Editing a minibinder against the phosphatase SixA

The starting design was an 83-residue helical minibinder, modelled against phosphohistidine phosphatase SixA from Chloroflexota. Its third and fourth helices covered a largely hydrophobic patch involving the target's C-terminal end, while an acidic loop lay beside basic side chains. All structures and binding effects here are model predictions, not experimental findings.

Target sequence: MELYFLRHGVAAEAAPEGGGDADRRLTKDGIIKMKAAARGMRRLGLKIDVLLSSPLARAHETAQIVARELGAELQLSDALAPGCDLTRLLDLLGEHRIAERVMFVGHEPDFSTLISVLTGGGQVQLKKGSLARVDIEVLEAGTGVLAWLLAPRVLRALE

Starting binder: RRLTEEERRELFRAAEPLSRVFHSPGLRRQLASDSDEDDEAFRAALRRYFDEFKRVFDALGGDPDEFLDLFAIAVEATLRAAR

Co-folded model of the target and the binder:
């Protein structure tokens, strides 16, 4: 099973009037950069069976951009909202047991923590728009391998 | 078909000198800052690296399904070494 962790793109510091943190949207530049990165993902041949996103606006908008470019099925999951831990991630994966390539769109520090727990330690840091791949056969802590981590500027350069 | 271990070593060995596209003083300073900024110099260098890496990969007869992983491993290592 291939697990892909995508941190949402650059978001506005403030929500639209009347909104809270969950309603903060990608900036105009954040949208442009995420579209370029998604085209880079396609050029590299990335294939995703199911794309699961945090329901927060900045993550959902990121996921929509990537899902459109890759032709992936997009679903929202409250499990990926801020505070996502290993238990929530594994329960979510239990709903997608037949998928080979699963992408998650979500937040820091959740994703750095999840990658560390899945791979048995080590520190990674995901910038906004960073993409990490973890390979895993047994859905348990410490059984995964960090295959690679791509900075968003690498993806954008290949659009 | 997936590349053999020997073919993967040949690919990464051929890719080692490609890192020179990142060795200009301006690019080294940019890479050292750990910024997500890019400019045309960075994009041009990365595209040259990608094109040559892909050319060697294709010459070895690699399966497109394997390309992303090998490229991602190689480019990450190359950018880290150039910092």

Binder Phe42, Leu46, Phe50, Leu68 and Phe71 supplied much of the packing, against target residues including Leu44, Trp148, Arg153, Val154 and Leu158. Each step edited the template, meaning the best binder so far, and was compared with it.

For this binder, L46E+R47Y+F50L+D51A was predicted to hinder binding severely. No reliable pose emerged. Binder Leu46 had rested on target Val154 and Ala157, so putting a carboxylate there was plausibly costly, as was losing the Phe50 ring.

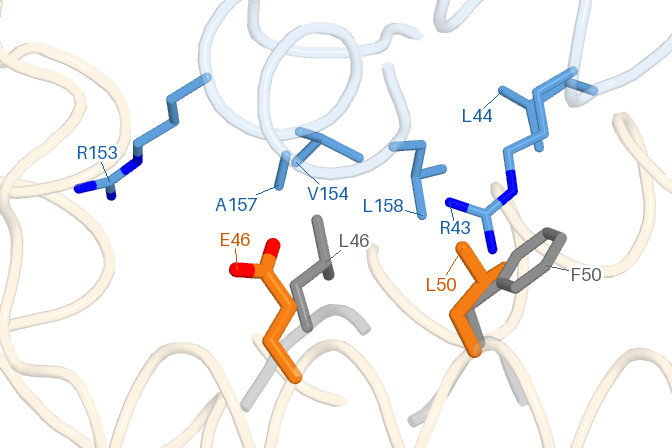
L46E and F50L laid onto the earlier pose near target Leu44, Val154 and Leu158, with old side chains gray, new ones orange and target residues blue. The close-ups each come from a single predicted structure, whose polar contacts are dashed; the text goes by what most predictions agree on, which may be fewer bonds.

With L31M+S35N, predicted affinity fell. Binder Ser35 had made backbone hydrogen bonds to target Lys127 and Arg153, whereas Asn35 only grazed Arg153. Neighboring bonds to that arginine also disappeared, suggesting a disturbed loop.

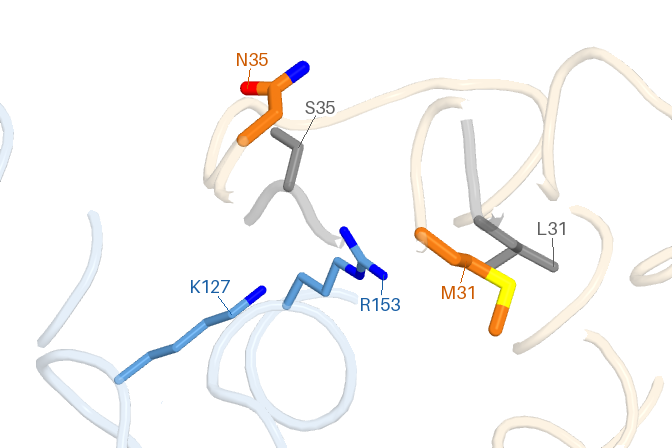
S35N and L31M beside target Lys127 and Arg153.

The F42V+V75M variant was expected to bind much worse. Binder Phe42 had packed against target Arg153, but the short valine found no steady partner. Binder Met75 settled on target Val154, which apparently did not compensate.

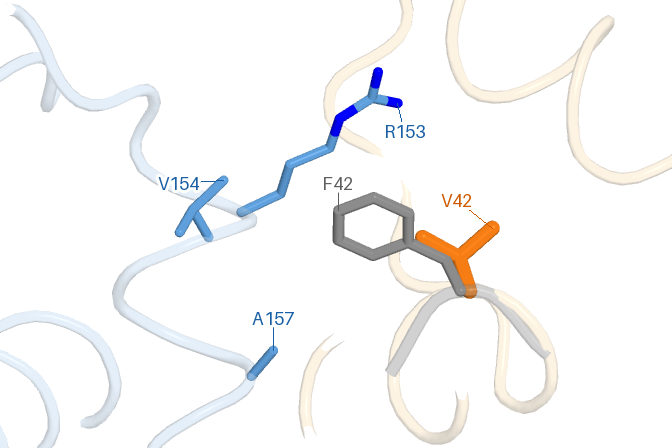
F42V near target Arg153, Val154 and Ala157.

For this binder, Q30Y+L46M helped predicted binding. Binder Tyr30 replaced the glutamine's hydrogen bond to target Arg153 with a backbone bond and added packing, which suits a ring beside arginine's flat end. The flexible binder Met46 kept target Val154 and Ala157 and also reached Leu158. Either edit could have been responsible, and both entered the template.

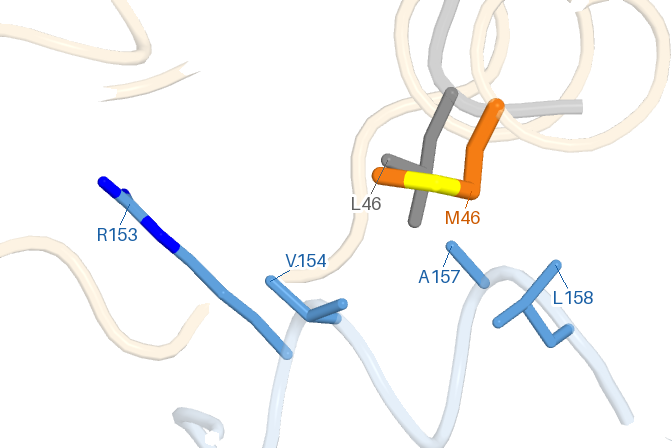
L46M among target Val154, Ala157 and Leu158.

With L31I+F50V+L68E+E76K, computed affinity dropped. Binder Val50 kept only target Leu158, losing Arg43 and Leu44. Binder Glu68 abandoned the leucine's packing on target Leu44, Leu46 and Trp148 for contacts with Tyr4 and Arg133, including a salt bridge, but sat near the like-charged Glu2. Lost hydrophobic cover probably outweighed the polar gains.

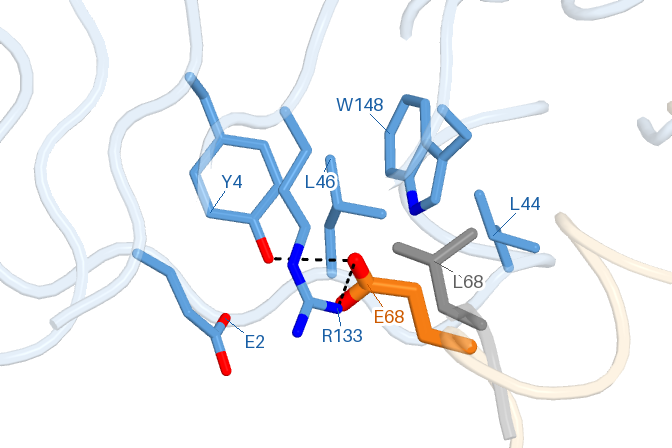
L68E with target Glu2, Tyr4, Leu44, Arg133 and Trp148.

The R43K+A72G variant was predicted to bind about the same. Binder Lys43 lay on target Ala157 as the arginine had. Binder Gly72 gave up the alanine's packing on target Trp148 and Leu150, perhaps offset by new contacts along helix 4. Neither edit was kept.

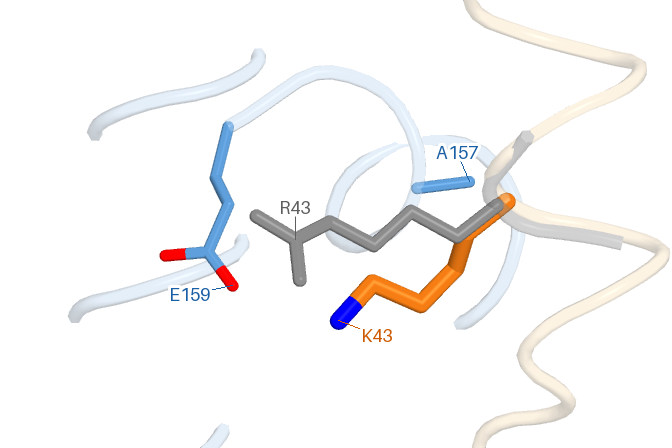
R43K near target Ala157 and Glu159.

For this binder, Y30Q+D38Q+R47Q+D69W greatly hindered modelled binding. Binder Gln30 lost the ring's packing on target Arg153, and Gln38 lost the salt bridge to target Arg156. Binder Gln47 kept a bond to target Ala157 but not Glu159. The bulky binder Trp69 retained neither the aspartate's bridge to target Arg133 nor its hydrogen bond to Trp148.

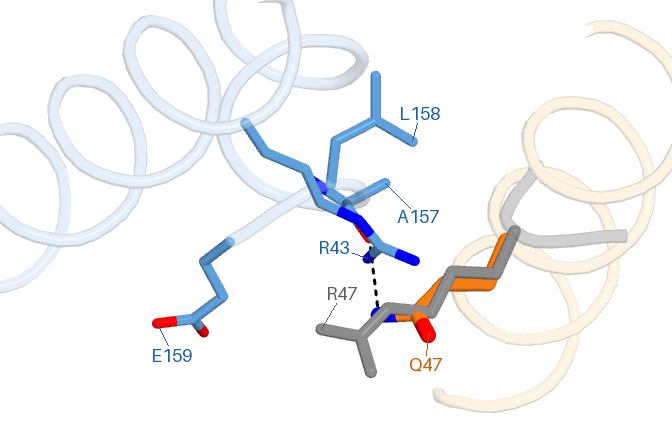
R47Q near target Arg43, Ala157 and Glu159.

With D58E+V75A, predicted affinity stayed where it was, and so did the template. Binder position 58 had no steady contact either way, and Val75 had merely brushed target Leu150, so there was little to lose.

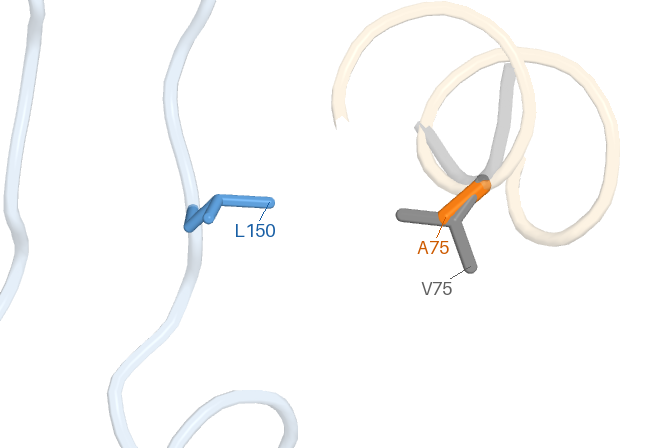
V75A beside target Leu150.

The R47K+F50Y+L68M+A72E variant was expected to bind far worse. Binder Lys47 lost the arginine's hydrogen bonds to the backbone of target Ala157 and Glu159. Binder Tyr50 bonded to the backbone of target Arg43 but left Leu44. Binder Met68 and Glu72 kept their predecessors' partners, although a charge against target Trp148 and Leu150 may have been costly.

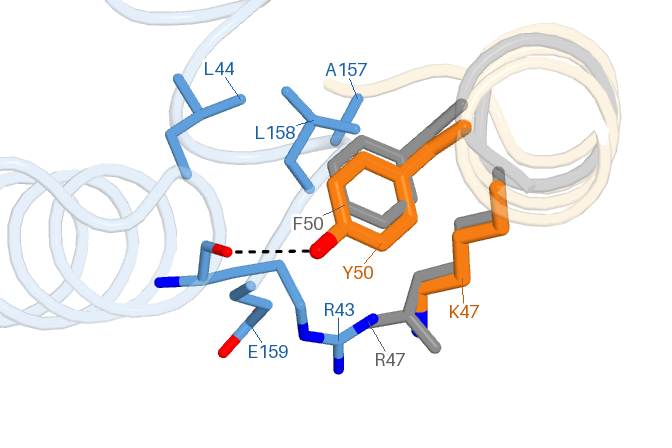
F50Y and R47K near target Arg43, Leu44, Ala157 and Glu159.

For this binder, F42I+F67A was predicted to hinder binding sharply, leaving no dependable pose. In the template, binder Phe42 covered target Val154 and Ala157, while Phe67 only skimmed target Leu44. Removing both rings may also have weakened the binder's own core.

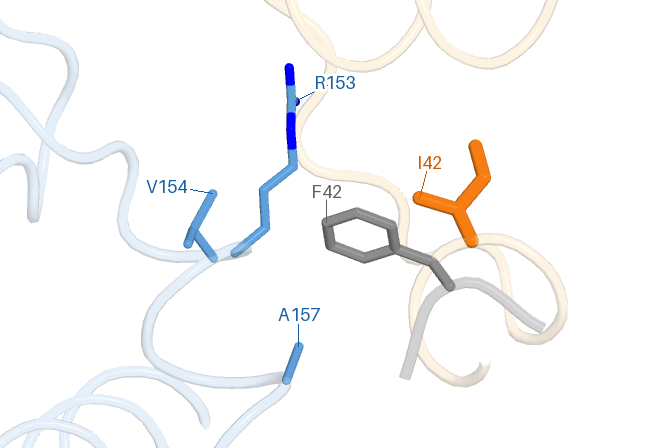
F42I near target Arg153, Val154 and Ala157.

With L31I+R43K+L68S+D69N, computed affinity rose. Binder Ile31 and Lys43 preserved the earlier contacts. Binder Asn69 gave up the salt bridge to target Arg133 but kept the hydrogen bond to Trp148 and removed a negative charge near Asp135, a possible benefit. Binder Ser68 touched only target Leu44, so its reduced packing did not explain the gain. Elsewhere, binder Ser33 bonded to target Arg153. All four edits joined the template, with none individually credited.

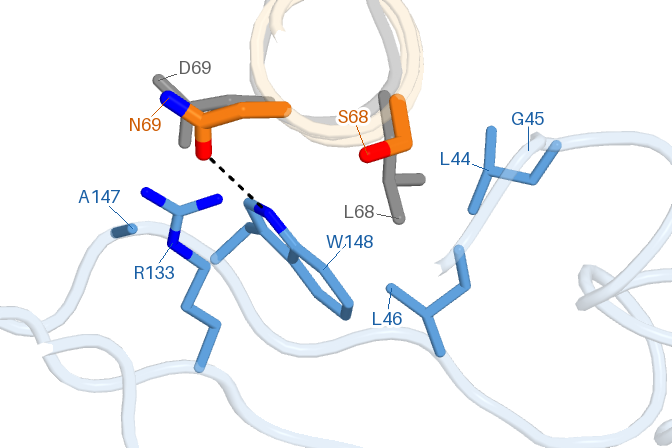
D69N and L68S near target Leu44, Leu46, Arg133 and Trp148.

The Y30K+D36Q+F67L+F71L variant was predicted to bind much worse. Binder Asp36 had formed salt bridges with target Lys33 and Arg156, which neutral glutamine could not. Binder Lys30 lost the packing on target Arg153, and the smaller binder Leu71 no longer reached target Leu158.

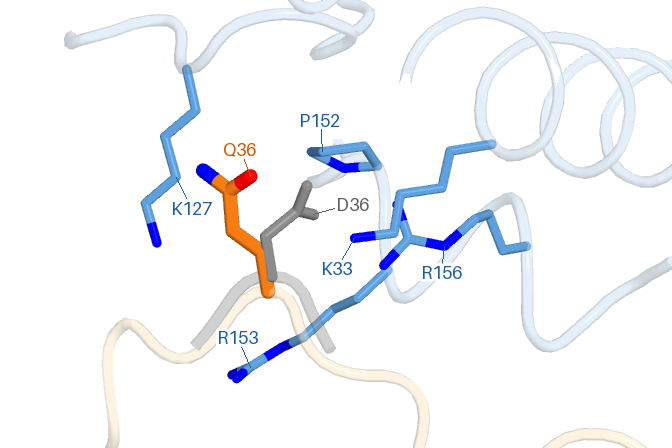
D36Q near target Lys33, Arg153 and Arg156.

For this binder, I31Q+E37Q+K43Y+F67V strongly hindered predicted binding. Binder Gln37 lost the glutamate's salt bridge to target Lys33, while Tyr43 added packing on target Arg156. Binder positions 31 and 67 kept their contacts, so the interface changes hardly explained so large a drop.

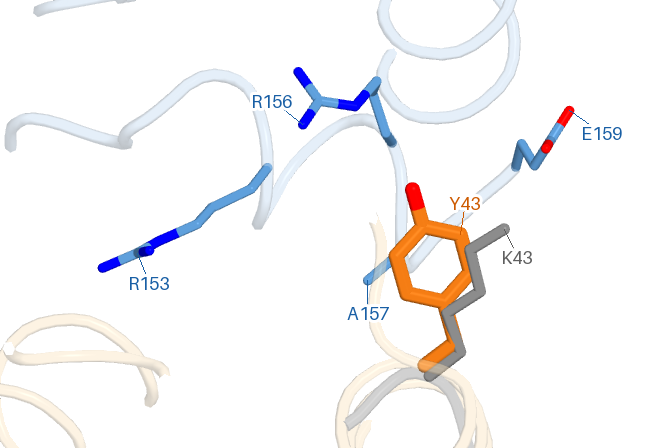
K43Y beside target Arg156 and Ala157.

With K43Y+D65N+S68F+F71Y, modelled affinity fell. Binder Phe68 spread across target Leu44, Leu46, Trp148 and neighboring leucines, and Tyr43 bonded to target Arg156. However, binder Asn65 lost the salt bridge to target Lys47, and Tyr71 brought a hydroxyl to the nonpolar patch at target Leu44 and Leu158. Those costs may have outweighed the extra packing.

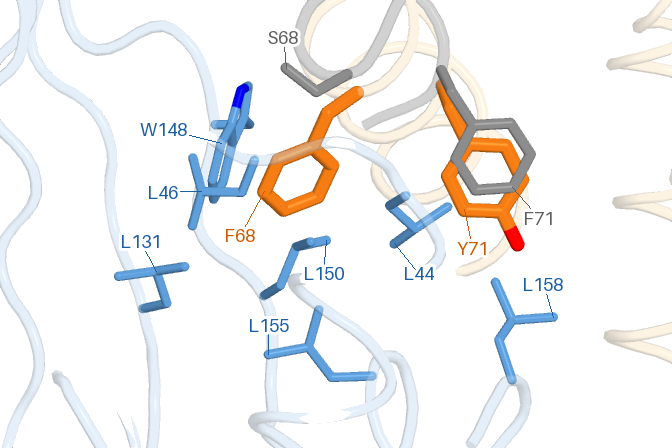
S68F and F71Y among target Leu44, Leu46, Trp148 and Leu158.

The D36H+K43Y+D65K+N69D variant was expected to bind far worse. Binder His36 kept its backbone bonds but lost the bridges to target Lys33 and Arg156. Binder Lys65 traded target Lys47 for a bridge to Glu2, next to the like-charged Arg101. Binder Asp69 regained target Arg133, apparently without making up the loss.

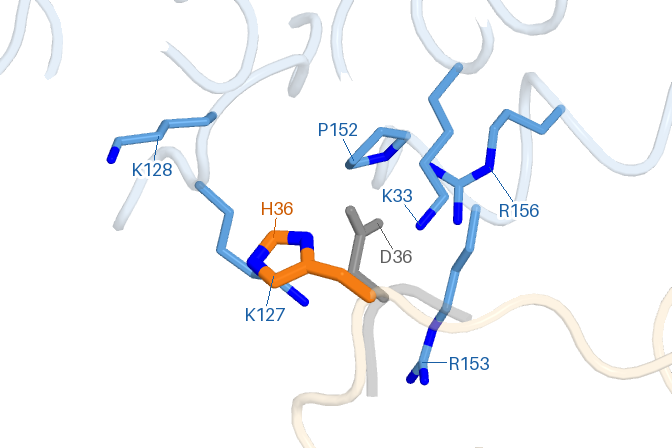
D36H near target Lys33, Arg153 and Arg156.

For this binder, E37L+F42L+F50L+N69I was predicted to hinder binding greatly. No trustworthy pose was found. The edits removed both of these aromatic anchors, along with the binder groups that had paired with target Lys33 and hydrogen-bonded to Trp148.

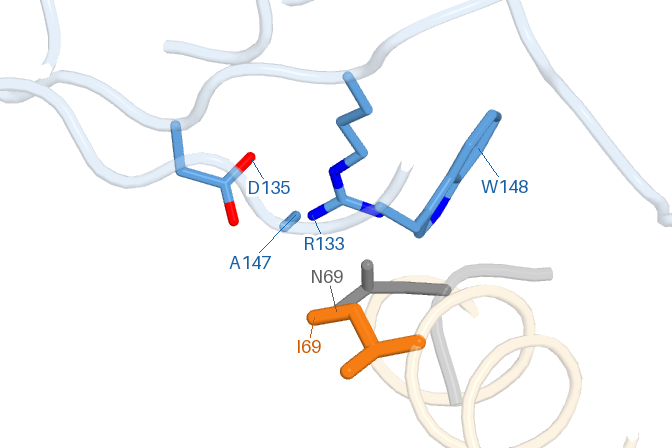
N69I near target Arg133, Asp135 and Trp148.

With E37Q+D38E+F50I+F67L, predicted affinity declined. Binder Glu38 preserved the bridge to target Arg156, but Gln37 lost the one to target Lys33. Binder Ile50 touched target Leu158 without reaching Arg43, again suggesting that a shorter side chain could not span this surface.

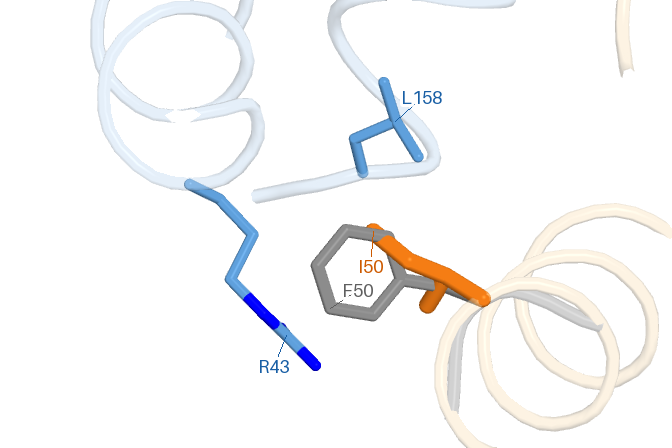
F50I beside target Arg43 and Leu158.

The best design overall carried Q30Y+L31I+R43K+L46M+L68S+D69N. It had a confidently modelled interface and was predicted to bind far better than the start.

Final binder: RRLTEEERRELFRAAEPLSRVFHSPGLRRYIASDSDEDDEAFKAAMRRYFDEFKRVFDALGGDPDEFSNLFAIAVEATLRAAR

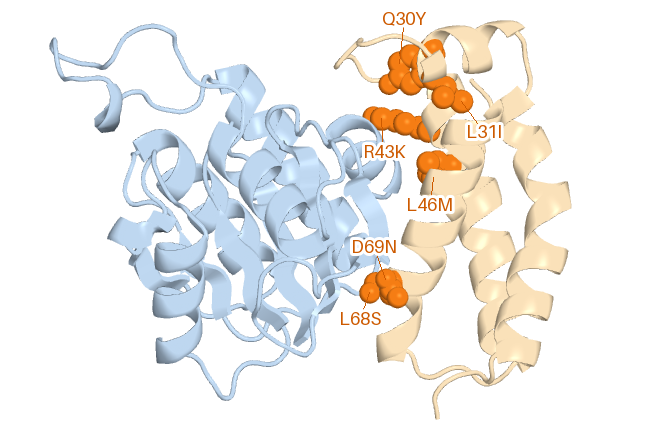
The final complex, with the target pale blue, the binder pale orange and side chains that differ from the start as orange spheres.

Because edits always came in groups, preferences at single positions remained inferences. The predictions favored a hydrophobic center, with binder Phe42, Met46, Phe50 and Phe71 covering target Leu44, Val154, Ala157 and Leu158. Every variant replacing one of those phenylalanines fared worse, as did those replacing binder Phe67, despite its slight contact.

Around that center, the predictions favored binder Tyr30 against target Arg153, acids at binder positions 36 to 38 facing target Lys33 and Arg156, and binder Asp65 opposite target Lys47. Near target Trp148, they favored a small polar residue at binder position 68 together with a neutral hydrogen-bonding one at 69. They argued against shrinking the aromatic anchors, neutralizing the acidic loop, placing charges on the hydrophobic patch, or assuming that more packing alone would improve a design.